# A minibinder on the helical face and strand of a DsrE family protein

The starting design was a 91-residue minibinder that met its target, a DsrE family protein, mainly through its first strand and second helix. The strand paired with a target strand, while the helix lay across a target helix and neighbouring loops. All structures and binding effects described here came from computation, not experiment.

Target sequence: MEMKKTVFYIITGEMDRARMALMVARRSAEFKRFQDVKVILQGPSEKLLLDENPEIKDNIDFLIKNHNIDSACKFIAEQMNISDPIIKRGVELKPGGERLAALVNDDYVPLVF

Starting binder: ENSLFVRIESPDMSEKEADEFKRIIREELGGDFDKLGAVAVMTDNGKYRIVVFLEKDVDNVESEEDLRKAADEAIDLILKFFEKIEEYRSQ

Co-folded model of the target and the binder:
Amino acid sequence: MEMKKTVFYIITGEMDRARMALMVARRSAEFKRFQDVKVILQGPSEKLLLDENPEIKDNIDFLIKNHNIDSACKFIAEQMNISDPIIKRGVELKPGGERLAALVNDDYVPLVF
Amino acid sequence: ENSLFVRIESPDMSEKEADEFKRIIREELGGDFDKLGAVAVMTDNGKYRIVVFLEKDVDNVESEEDLRKAADEAIDLILKFFEKIEEYRSQ
């Protein structure tokens, strides 16, 4: 059976759940449990990109270095006034719904958190 | 209290297939999670999807080791769900 490509679509406003989803994404990518792992952060979860918690930073650094973070939602980052820090972190700001649709159309299975 | 939560959807299927797949998911995977929900949702075209809700309690969310264990268990269950979809669809 061919391994699946997955997109971790993290939209929860429960920040502990968003943090846990990030760990699942990092470990999935690190141990190659899927053919590819992409992450889209949309909503309050985008603040994880600015979090000073060493665990969160380490997971995000891994995902960025390995090209696993597709994007954070541009519109919400603008509304929360965090666009510049996200860009400085090396994460692209894109319309989250359009990116999700593009990945699904490219055979990524969405995992929604 | 503190839990990892994920929602996964199956591909479209008939009502009969959805009822059978829901039973298989509950029987085969239900013992591996603290909470497992599976419901059939009718699509606009009169077909069905099985929506699976997986919730895993984490003993101490401040423990990176406990979080890693819960994450690995969740990944294993996601892979089992994918495997069951493929087995069912290949029939």

Binder R7 hydrogen-bonded, backbone to backbone, with target V112. Binder L4, V6, I8, A71, I75, I78, L79 and F82 covered a hydrophobic surface that included target M20, M23, V24, F34, L111 and F113. Around it, binder E55, D72, D76 and E86 formed salt bridges with target R17, R27, R33 and K4, respectively.

Each mutant was built on and compared with the reference, the best design up to that point.

## E64->Y/D72->Y

With E64->Y/D72->Y, the binder ended up with worse predicted binding. Binder E64 had only grazed the target, but D72 had formed a salt bridge with target R27. The mutant could not be placed reliably; I suspect it missed that charge pair, which tyrosine cannot supply.

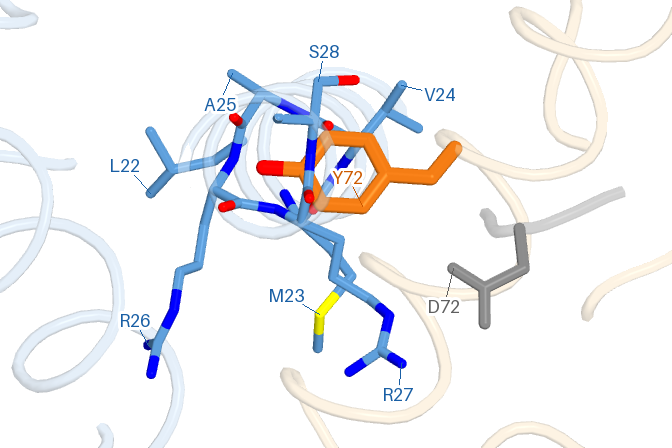
Binder D72->Y, overlaid on the reference pose near target M23, V24 and R27, with the old side chain gray, the new one orange and target residues blue. Here and below, any dashes link polar atoms that lie close in one sampled model; the text follows the consensus of the predictions, so the two can differ.

## L4->H/F82->Y/E86->R

Given L4->H/F82->Y/E86->R, the model expected diminished binding. No dependable pose emerged, and each mutation was a plausible cause. Histidine brought polarity to the leucine's site on target M20, V24 and F113, tyrosine added a hydroxyl near target F34 and V109, and arginine reversed the charge facing target K4.

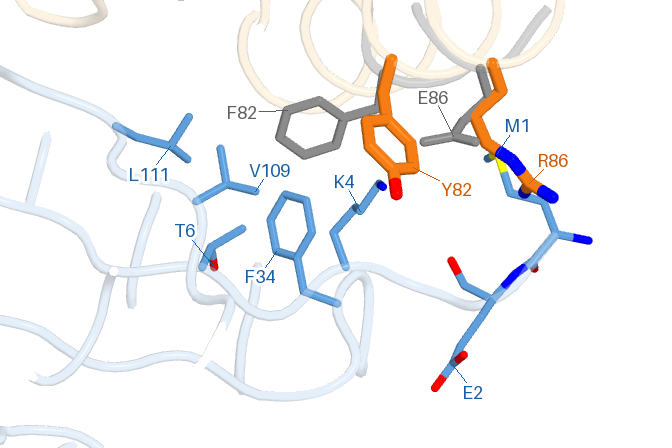
Binder F82->Y/E86->R, overlaid on the reference pose near target K4, F34 and V109.

## R7->Q/V58->T/R68->P

In the R7->Q/V58->T/R68->P mutant, predicted recognition of the target was essentially intact, and the reference stayed. Binder Q7 kept the bond to target V112, which needs only backbone atoms. Binder T58 let go of target M20, while P68 still touched target M23 and R27. Removing a positive charge beside that arginine may have offset the losses, which included binder V61's hydrogen bond to target R19.

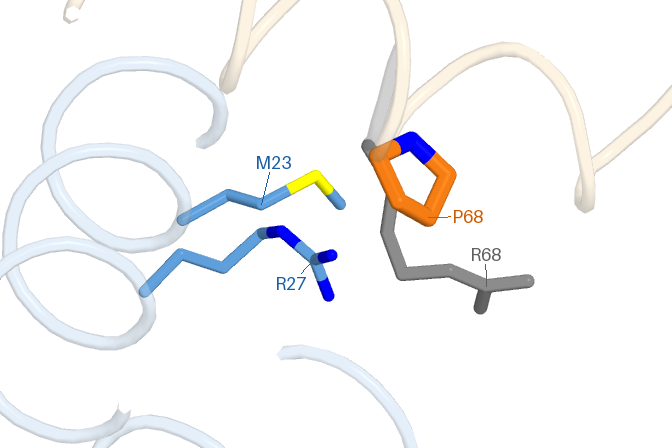
Binder R68->P beside target M23 and R27.

## L67->Y/D76->E/E83->D

I read L67->Y/D76->E/E83->D as a loss for predicted binding. Binder L67 had rested on target M20, D76 had paired with target R33, and E83 had hardly reached the target. The mutant's placement was uncertain, but a ring at 67 might have crowded the helix, or the longer acid at 76 might have paired poorly.

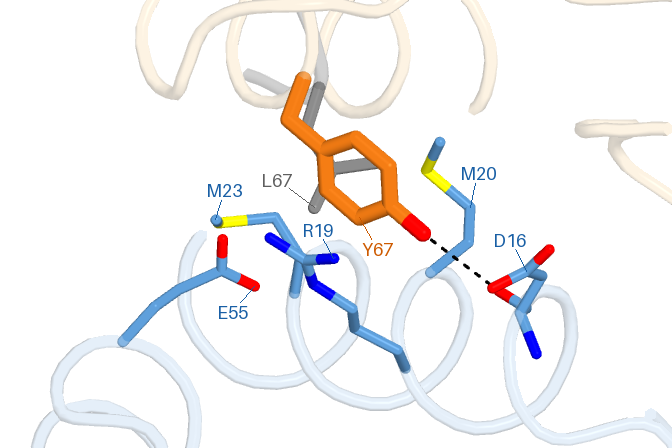
Binder L67->Y near target R19, M20 and M23.

## L4->F/R7->L/E83->W

Turning to L4->F/R7->L/E83->W, the binder was predicted to hold the target far more loosely. The model found no convincing pose. Phenylalanine may have been too bulky for the leucine's place among target M20, V24 and F113, though the two new hydrophobic side chains at binder 7 and 83 could also have contributed.

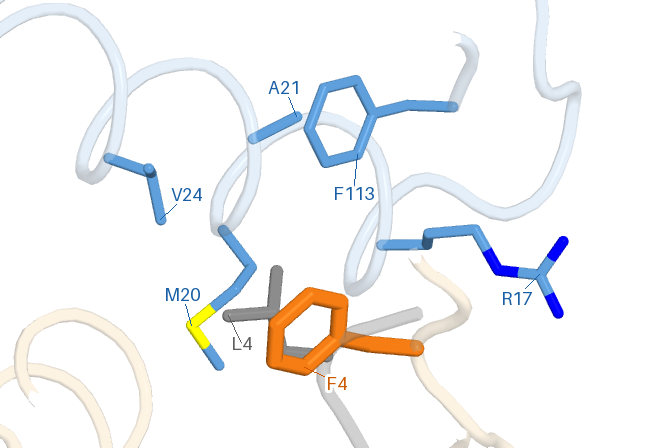
Binder L4->F among target M20, V24 and F113.

## L67->I/I75->M

As for L67->I/I75->M, computed binding came out worse. Binder L67 had touched target M20, and I75 had nestled among target V24, R27, S28 and R33. Both mutations preserved hydrophobicity, yet the pose became unreliable, suggesting that shape mattered at one or both sites.

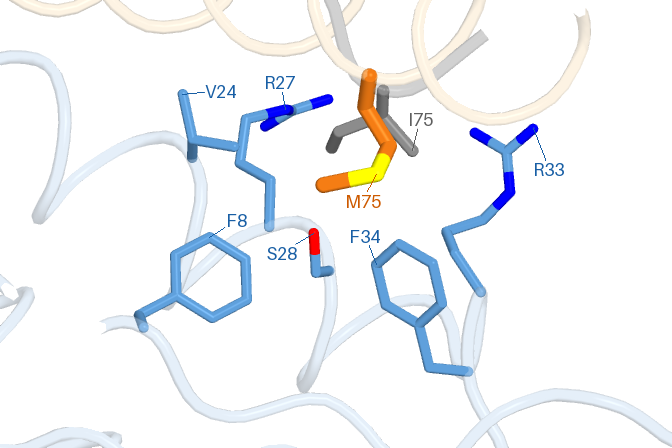
Binder I75->M, overlaid on the reference pose near target V24, R27, S28 and R33.

## F5->D/E83->Y

For F5->D/E83->Y, the model expected greatly diminished binding. Binder F5 had lain against target R17, while E83 was peripheral. Aspartate might seem a natural partner for arginine, but it is a poor strand former and may have unsettled the binder's first strand. Without a trustworthy pose, that remained a guess.

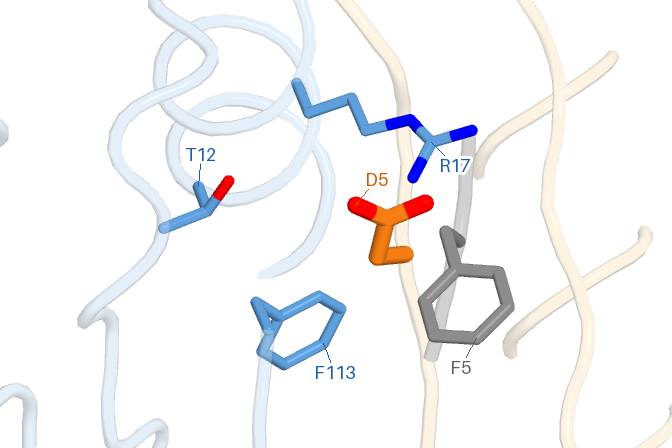
Binder F5->D, overlaid on the reference pose near target R17 and F113.

## V58->A/R68->D

In the V58->A/R68->D mutant, predicted recognition was much poorer. Binder V58 had contacted target M20, and R68 had lain along target M23 and R27. An acid beside that arginine looked attractive, yet no clear pose resulted. Since threonine and proline had been tolerated at these positions, the old contacts did not explain this well.

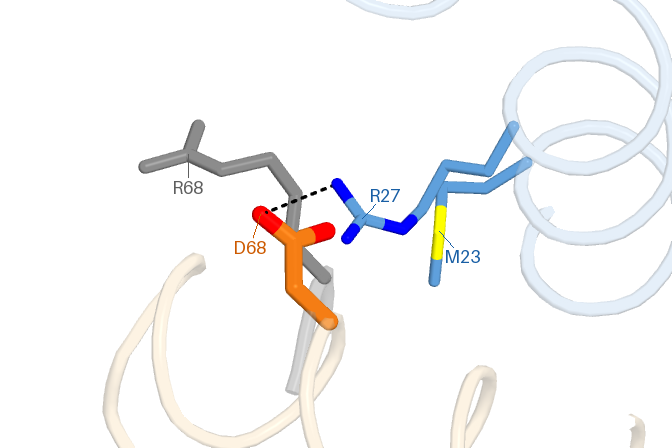
Binder R68->D beside target M23 and R27.

## F5->I/E83->D/E86->D

To my eye, F5->I/E83->D/E86->D was a predicted loss for binding. Neither binder aspartate held a steady contact, so the bridge to target K4 disappeared, perhaps because D86 was too short. Binder I5 left target R17 and only brushed target K88. Binder L4, E55 and V58 also lost contacts, suggesting a wider shift.

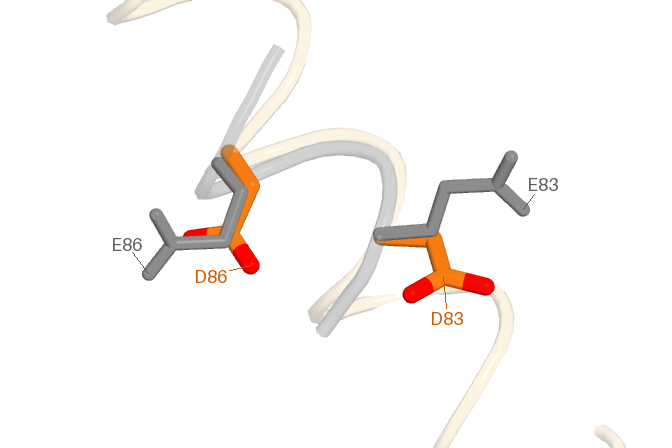
Binder E83->D/E86->D, with the old binder overlaid on the new pose and no target residue close enough to draw.

## L4->I/R7->N/L67->Q

With L4->I/R7->N/L67->Q, the binder was predicted to grip far more tightly, and this mutant became the reference. Binder I4 stayed on target M20 and V24 but left F113, and N7 kept the backbone pairing. Binder Q67 now touched target M23 as well as M20, and I75 reached target F34, although V61 lost its bond to target R19. Isoleucine suits a strand, and glutamine can pack its stem while leaving a polar tip exposed. Either may have helped, but no mutation was tested alone.

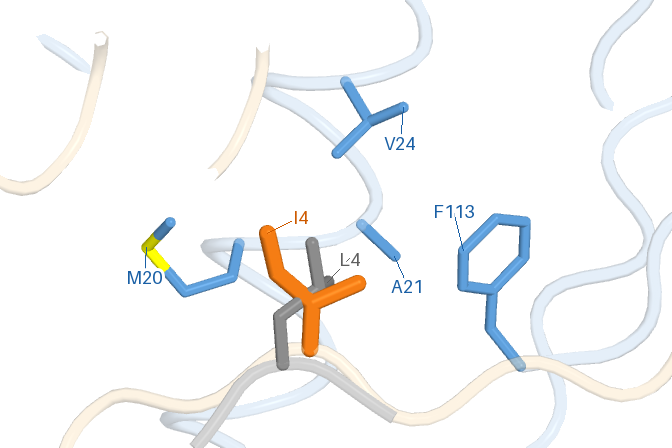
Binder L4->I near target M20, V24 and F113.

## I8->R/I75->L/I78->M

As for I8->R/I75->L/I78->M, modelled binding ended up far worse. Binder I8 and I78 had covered target L111, and I75 and I78 had shared target F34. The binder adopted a different pose in which none of the replacements made lasting contact. A charge entering this reshaped hydrophobic cluster was a likely cause.

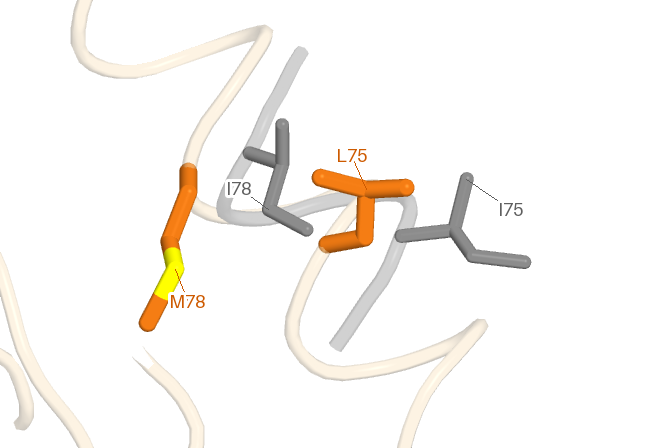
Binder I75->L/I78->M, with the old binder overlaid on the new pose and no target residue near enough to show.

## N2->H/L79->M/E86->F

Given N2->H/L79->M/E86->F, the model expected much weaker binding. Binder H2 still touched target D16, and M79 still met target R33 and F34. Binder F86 lay against target K4 and V109, giving up M1 and the salt bridge. That lost charge pair was the most visible suspect, though the contacts hardly explained so large a drop.

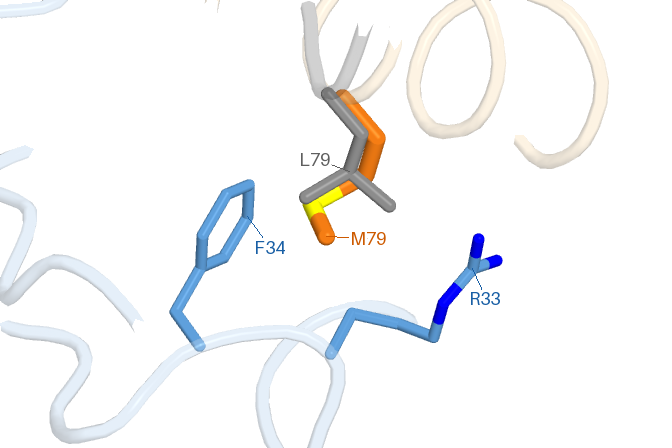
Binder L79->M against target R33 and F34.

## I75->M/I78->P

In the I75->M/I78->P mutant, computed recognition was far poorer, with no credible pose. Both binder isoleucines had been central, together covering target V24, F34 and L111. Proline probably disrupted the helix at 78, and methionine at 75 had already appeared in a weaker mutant.

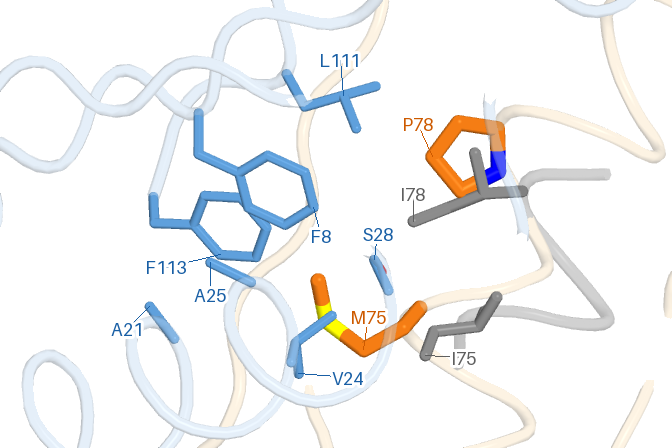
Binder I75->M/I78->P, overlaid on the reference pose near target V24, S28, L111 and F113.

## E55->D/L79->F

I took E55->D/L79->F as a large predicted loss. By now binder E55 only skimmed target R17, whereas L79 sat against target R33 and F34. The pose was unresolved, but a rigid ring fitting badly at 79 seemed the likelier explanation.

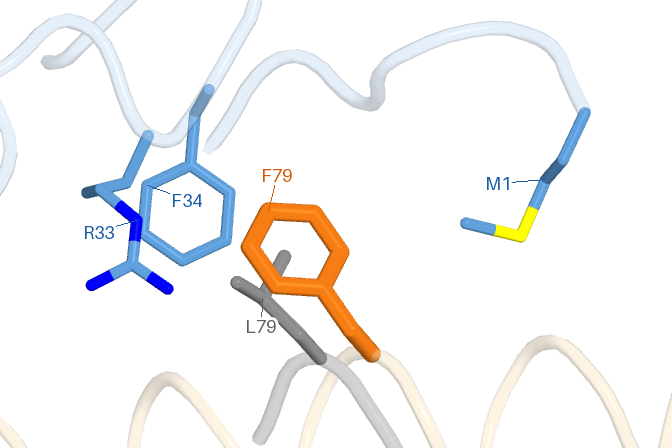
Binder L79->F, overlaid on the reference pose near target M1, R33 and F34.

## Q67->M/R68->Y/A71->T

Regarding Q67->M/R68->Y/A71->T, the predicted hold on the target was much looser. All three original binder residues had touched target M23, and A71 had also met target V24. The model could not settle on a pose. A branched threonine and a tyrosine ring may have crowded the meeting of the two helices.

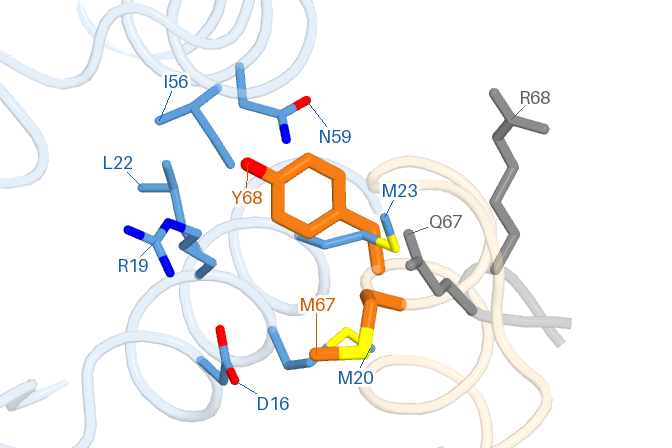
Binder Q67->M/R68->Y, overlaid on the reference pose near target R19, M20 and M23.

## F5->V/A74->V

With F5->V/A74->V, the binder ended up with better predicted binding and became the reference. Binder V5 kept the contact with target R17, while position 74 had no steady target contact before or after. Binder Q67 gained a hydrogen bond to target R19, as A71 left target M23 and I75 left target F34. I suspect a subtle reseating. Strand preference alone was an incomplete explanation, because the similar isoleucine at 5 had appeared in a weaker mutant.

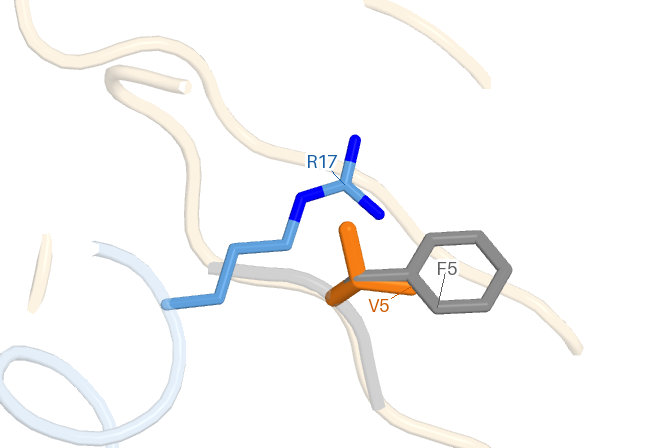
Binder F5->V beside target R17.

## E1->Q/V6->A

Given E1->Q/V6->A, the model expected essentially unaltered binding, so the reference stayed. Binder position 1 remained marginal, and A6 kept target F113 but lost L111. Binder S3 lost its hydrogen bond to target R17, while I4 reached target F113 and I75 regained target F34, possibly compensating.

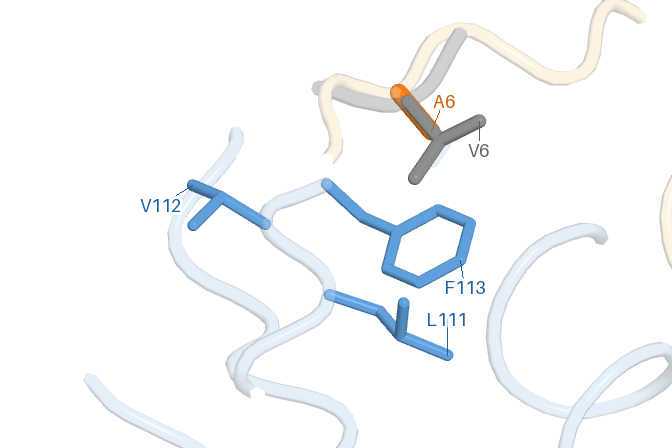
Binder V6->A near target L111, V112 and F113.

## N2->L/N7->D/E9->Y

In the N2->L/N7->D/E9->Y mutant, predicted recognition was far better, making it the reference. Binder positions 2 and 9 had lacked steady contacts in the preceding reference. Now L2 lay on target D16 and M20, while Y9 formed a backbone hydrogen bond with target P110 and rested on P110 and V112. Binder D7 kept its pairing, A71 regained target M23, and S3 lost its bond to target R17. Extending the interface at both ends of the strand probably helped, though the credit could not be divided.

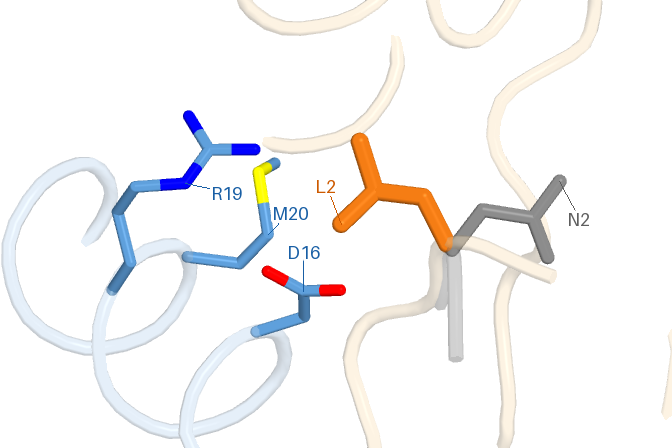
Binder N2->L near target D16, R19 and M20.

## What the target wants from a binder

The best design carried N2->L/L4->I/F5->V/R7->D/E9->Y/L67->Q/A74->V. It was predicted to bind far better than the start, with a confidently modelled interface.

Final binder: ELSIVVDIYSPDMSEKEADEFKRIIREELGGDFDKLGAVAVMTDNGKYRIVVFLEKDVDNVESEEDQRKAADEVIDLILKFFEKIEEYRSQ

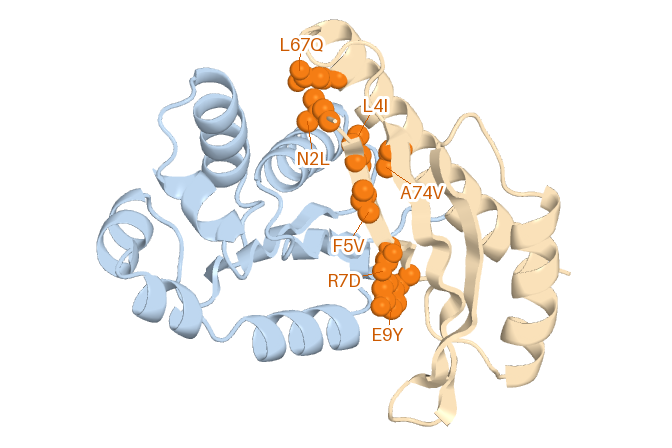
The final complex, with the target pale blue, the binder pale orange and side chains that differ from the start as orange spheres.

Because mutations came in groups, preferences at single positions remained inferences. The predictions favored a binder strand paired with target V112 and P110, carrying leucine just before it at 2, compact hydrophobic residues at 4, 5, 6 and 8, a polar or acidic residue at 7 and tyrosine at 9.

On the binder helix, they favored glutamine at 67 by target R19 and M20, a small alanine at 71, and I75, I78, L79 and F82 over the hydrophobic surface around target V24, F34 and L111. Acids at binder 72, 76 and 86 complemented target R27, R33 and K4.

The predictions argued against mutants that put rings at binder 4, 67 or 79, buried a charge at 8, placed proline at 78 or removed the salt bridges at 72 or 86. Even conservative substitutions at 75, 78 and 79 appeared only in designs predicted to bind more weakly.